User: The target is a metallo-beta-lactamase with this sequence: MKIEKILEPSFGENMYILVDEETKKCAVVDPGGAEDKILNYIKNNGLTLEYILLTHGHGDHIGAVKSIREKTGAKVVAHTDEKELLNDNRKNLSCMMPHCGPQELDADIYVNDKEKLTLGNLKLSFIHTPGHTKGGMCIRVNDDMFTGDTLFAGSIGRTDFIGGSYKELEKSLKKLSKYENDVKIHPGHGPSSTLGIEKTSNPYMSR
The starting nanobody, numbered sequentially along its chain, is: DVQLVESGGGLVQPGGSLRLSCAASESLYGLPLMAWYRQGPGEQRELVAVITLNGDTKYADSVKGRFTISRDNAKNMVYLLMSNLRPEDTAVYYCNRLFGGPWGQGTQVTVSS

Reply: Every structure and outcome here is a computer prediction, with no lab measurement behind it.

User: Does L33F in the nanobody's CDR1 weaken binding?

Reply: Yes, it is predicted to. L33 rests against the target's F11. Phenylalanine is also hydrophobic, but with it the nanobody can no longer be placed reliably, perhaps because the rigid ring needs more room. The starting design remains the baseline.

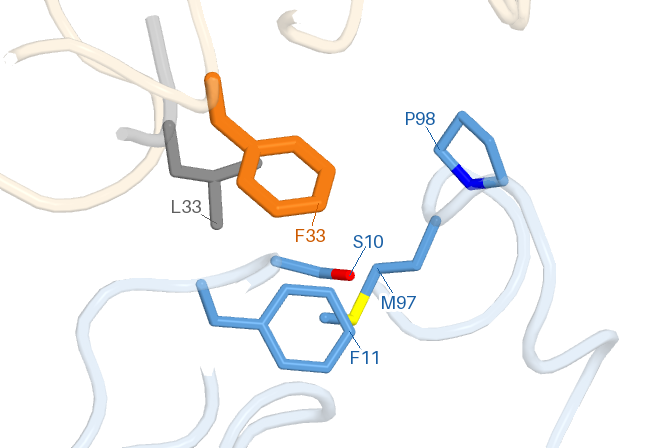
L33F near the target's S10, F11, M97 and P98, with the old side chain gray, the new one orange and target residues blue. The close-ups each come from a single predicted structure, whose polar contacts are dashed; a bond that most other predictions lack is treated as absent in the text.

User: Does T52Q in CDR2 reduce affinity for the target?

Reply: Yes, predicted affinity decreases. The short T52 sits against the target's P98, while glutamine leaves the binding geometry uncertain. A longer polar side chain may fit poorly beside that nonpolar ring, and T52 stays.

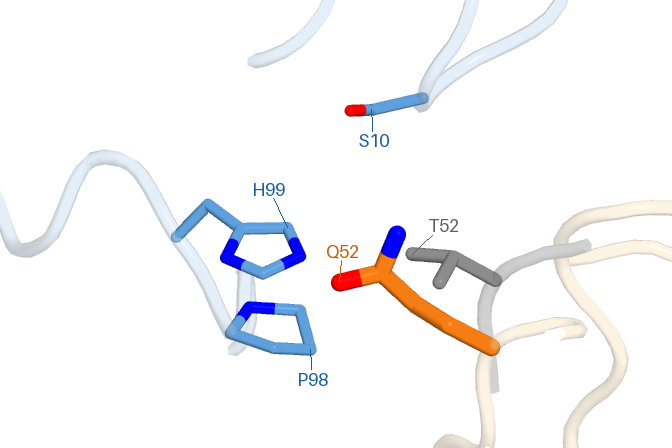
T52Q with the target's S10, P98 and H99.

User: Should I expect D56I in CDR2 to boost binding?

Reply: No, expect a decline. D56 both touches and hydrogen-bonds to the target's H99. Isoleucine's side chain cannot make that bond, which may be why no dependable arrangement emerges. The baseline keeps D56.

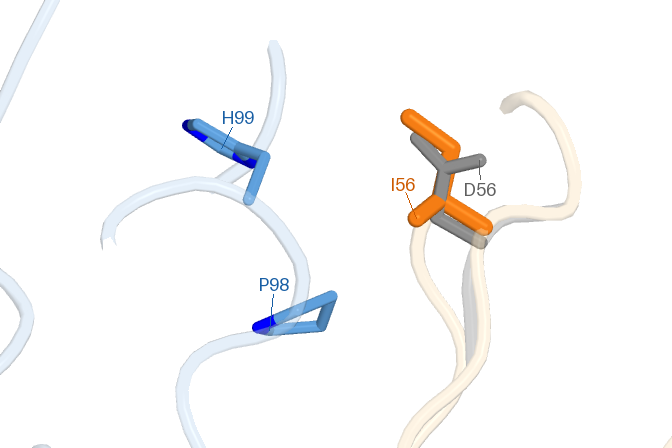
D56I beside the target's P98 and H99.

User: Does R97Q in CDR3 weaken binding?

Reply: No, modelled binding looks unaffected. R97 hydrogen-bonds to the target's R158 through its own backbone, and Q97 does the same, which probably explains why the side chain matters little. With nothing gained, R97 stays.

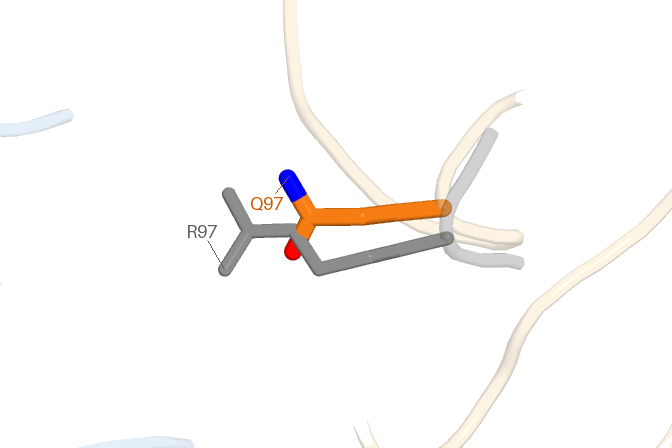
R97Q, with no target residue close enough to be drawn.

User: Does L98Y in CDR3 reduce affinity?

Reply: Yes, computed affinity falls. L98 makes a hydrophobic contact with the target's M97, whereas the tyrosine candidate has no well-defined position on the target. Its larger, hydroxyl-tipped ring may not suit that space, and it is dropped.

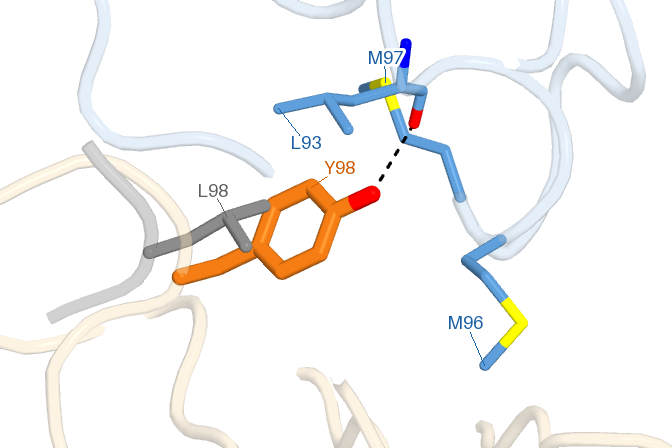
L98Y near the target's L93, M96 and M97.

User: Should I expect L98D to boost binding?

Reply: No, a decline is predicted, and the placement is again uncertain. Aspartate offers a charge and little nonpolar surface to the target's M97. Together with the tyrosine result, this suggests that both leucine's shape and its hydrophobicity matter, so L98 remains.

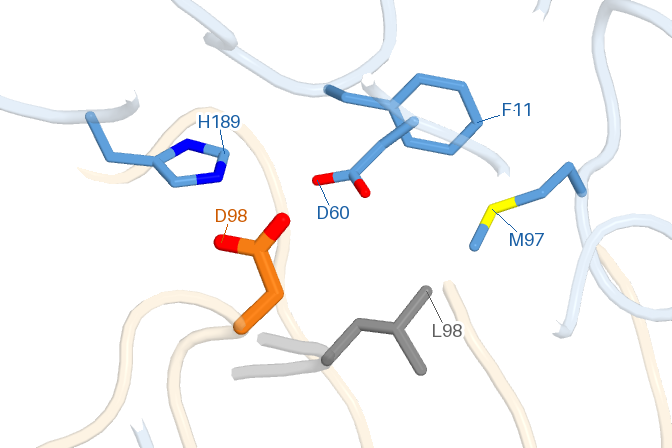
L98D with the target's F11, D60, M97 and H189.

User: Does D56R weaken binding?

Reply: Yes, according to the prediction, which yields no trustworthy complex. Arginine is long and positive, and cannot accept a hydrogen bond from the target's H99 as aspartate can. Since isoleucine also loses, a short acceptor seems preferred, and D56 is retained.

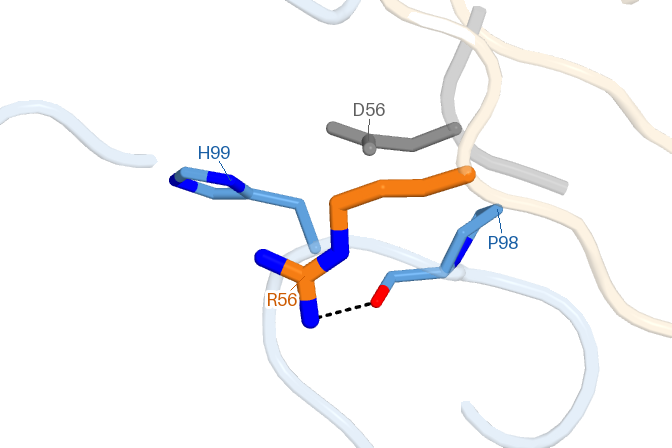
D56R next to the target's P98 and H99.

User: Does F99L in CDR3 reduce affinity?

Reply: Yes, affinity is expected to drop. The nanobody's F99 nestles among the target's H58, D60, L93, M97 and F161. Leucine leaves the docking unresolved, plausibly because it is too small to fill that pocket and lacks an aromatic face. The baseline is unchanged.

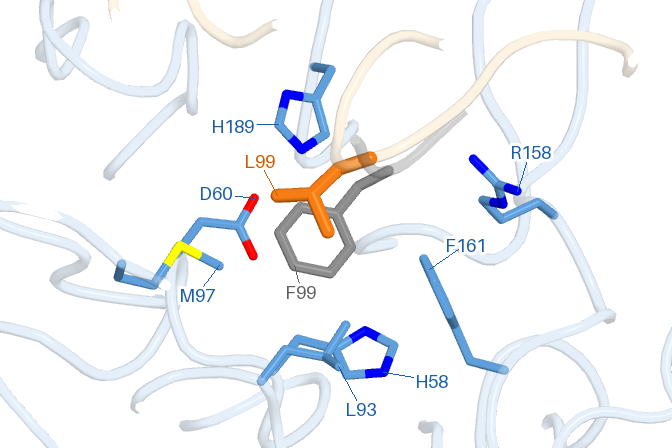
F99L among the target's H58, D60, L93, M97, R158, F161 and H189.

User: Should I expect N54L in CDR2 to boost binding?

Reply: No, expect essentially no change. N54 only grazes the target's S10, and L54 brushes P9 and S10. The nanobody's T52 also picks up a contact with the target's F11, without evident benefit. Position 54 appears too peripheral for this replacement to matter, and it is not kept.

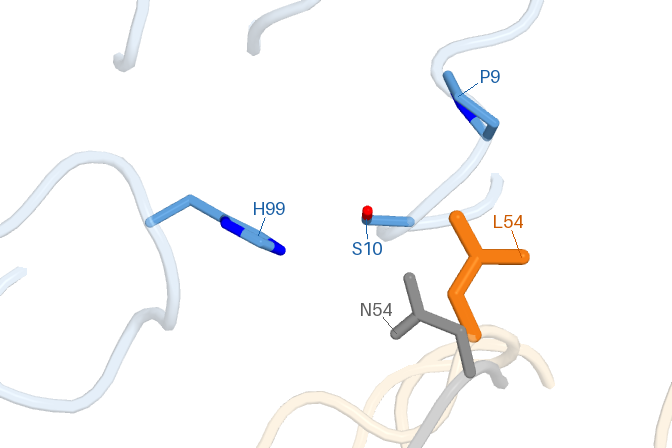
N54L near the target's P9, S10 and H99.

User: Does V50Y in CDR2 weaken binding?

Reply: Yes, modelled binding is weaker. The compact V50 lies against the target's M96 and P98, while tyrosine gives no convincing fit. Its ring may hold the two surfaces apart, so the baseline keeps valine.

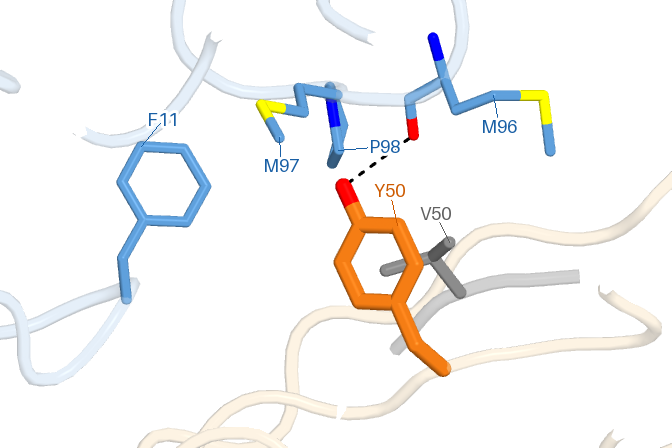
V50Y with the target's F11, M96, M97 and P98.

User: Does V50M reduce affinity?

Reply: Yes, predicted affinity decreases, again without a reliable placement. Methionine is flexible and hydrophobic, but like tyrosine it is longer than valine. I infer that there is little spare room against the target's M96 and P98. V50 stays.

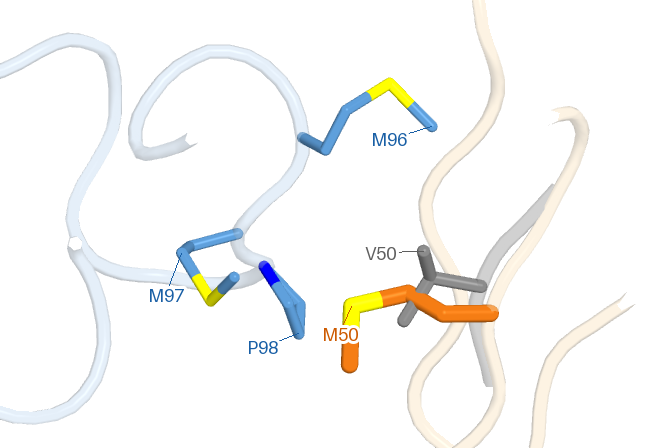
V50M beside the target's M96, M97 and P98.

User: Should I expect G100M in CDR3 to boost binding?

Reply: Yes, a boost is predicted. G100 has no side chain and only skims the target's R158. M100 reaches the target's F152 and H189, and its backbone hydrogen-bonds to R158. Methionine's pliable, sulfur-containing chain suits aromatic rings, so it probably gains by covering surface that glycine leaves unused. This candidate becomes the baseline.

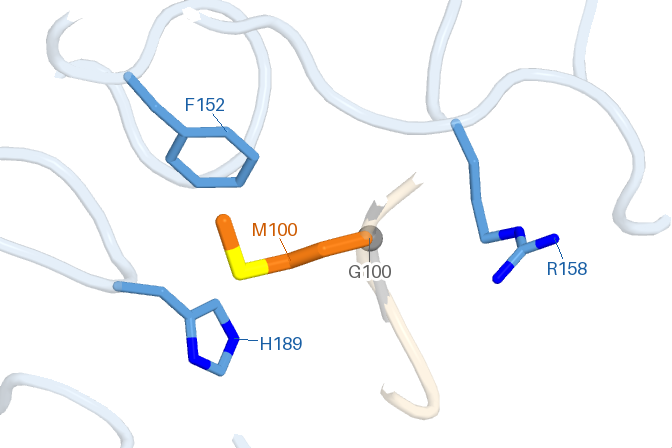
G100M with the target's F152, R158 and H189.

User: With M100 in place, does L33F weaken binding?

Reply: Yes, and the predicted loss is large. Leucine still leans on the target's F11, and phenylalanine again leaves the complex poorly defined. The gain in CDR3 does not appear to make room in CDR1, so the baseline stays the G100M design.

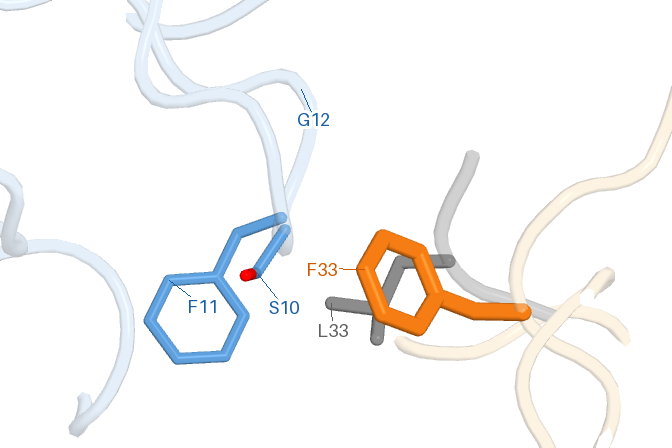
L33F near the target's S10, F11 and G12.

User: Does F99W reduce affinity?

Reply: No, computed affinity increases. W99 keeps phenylalanine's contacts with the target's H58, D60, L93, M97 and F161, and extends to H189. It also hydrogen-bonds to D60 and makes a backbone-to-backbone hydrogen bond with R158. Tryptophan brings a broader ring and an NH donor, a good match for a pocket that is partly aromatic and partly acidic. Given the loss with leucine, this site seems to reward aromatic bulk. W99 joins M100 in the baseline.

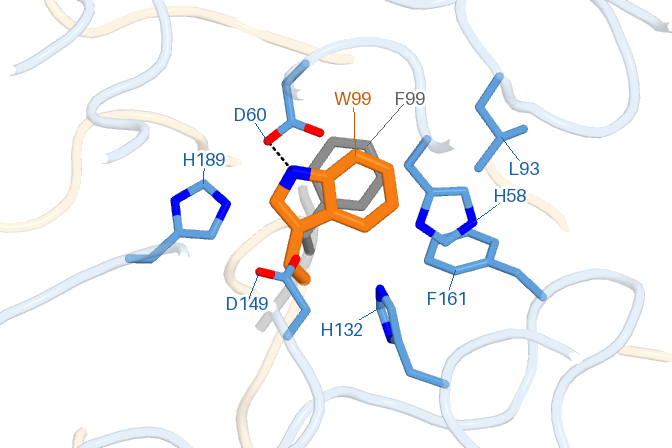
F99W among the target's H58, D60, L93, H132, D149, F161 and H189.

User: With both W99 and M100 present, should I expect L33F to boost binding?

Reply: No, expect a steep decline. Leucine's contact with the target's F11 once more gives way to an uncertain placement. Losing on each of these baselines suggests a local problem of shape, though no dependable structure shows a particular clash. L33 remains.

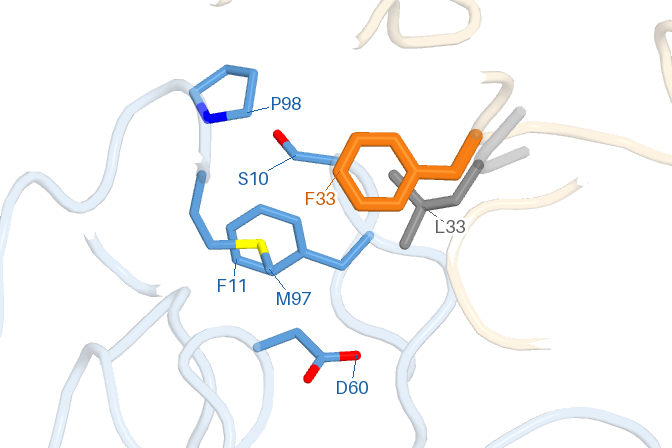
L33F with the target's S10, F11, D60, M97 and P98.

User: Does P102E in CDR3 weaken binding?

Reply: No, it is predicted to strengthen it. P102 makes only glancing contact with the target's Y204, whereas E102 lies against that tyrosine and hydrogen-bonds to it. Glutamate has the reach and a carboxylate suited to a tyrosine hydroxyl, which likely accounts for the gain, although removing proline may also relax the loop. E102 is carried forward.

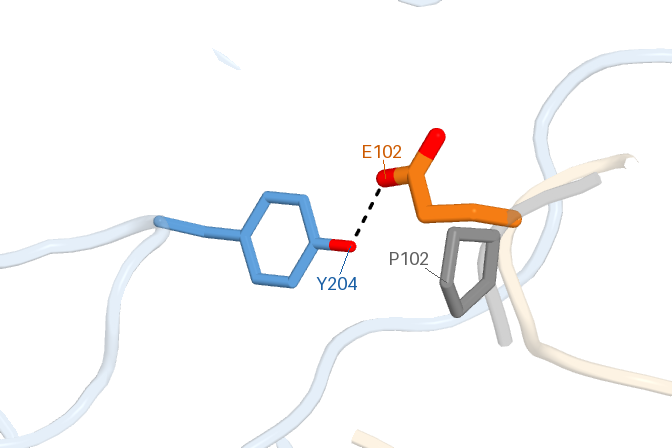
P102E beside the target's Y204.

User: Which design comes out best overall?

Reply: The one combining F99W, G100M and P102E. Its predicted binding is far better than the starting design's, though the modelled interface is only moderately confident.

Its sequence is: DVQLVESGGGLVQPGGSLRLSCAASESLYGLPLMAWYRQGPGEQRELVAVITLNGDTKYADSVKGRFTISRDNAKNMVYLLMSNLRPEDTAVYYCNRLWMGEWGQGTQVTVSS

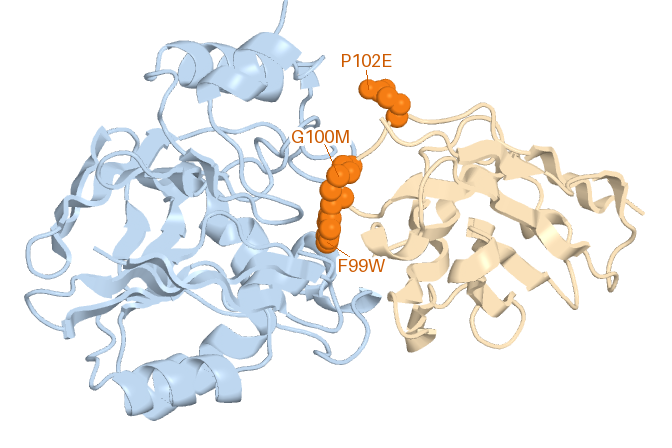
The whole final complex, with the target pale blue, the nanobody pale orange and the side chains of F99W, G100M and P102E as orange spheres.

User: What does this target want from a binder?

Reply: The predictions favor a CDR3 that fills the available space and adds well-placed hydrogen bonds. Position 99 does best with tryptophan, a large aromatic that sits among the target's H58, L93, H132, F161 and H189 and bonds to D60. Position 100 benefits from a flexible hydrophobic chain against F152 and H189, and position 102 from an acceptor long enough to reach Y204. In the final model, the backbone of nanobody residues 97 through 101 hydrogen-bonds to the target's R158, so the loop's path probably matters as well.

Along the target's F11 and its M96 to H99 stretch, the predictions favor the modest side chains already present: leucine at 33 and 98, valine at 50, threonine at 52, and aspartate at 56 to bond with H99. Positions 54 and 97 tolerate the replacements tried. The nanobody's P32, Y37, L47, K58 and W103 also touch the target, and its R45 forms a salt bridge with the target's D160, but their preferences are untested.

The changes to avoid, on these predictions, are extra bulk at 33, 50, 52 or 98, an acidic residue at 98, trading D56 for a hydrophobic or positive side chain, and shrinking the aromatic at 99.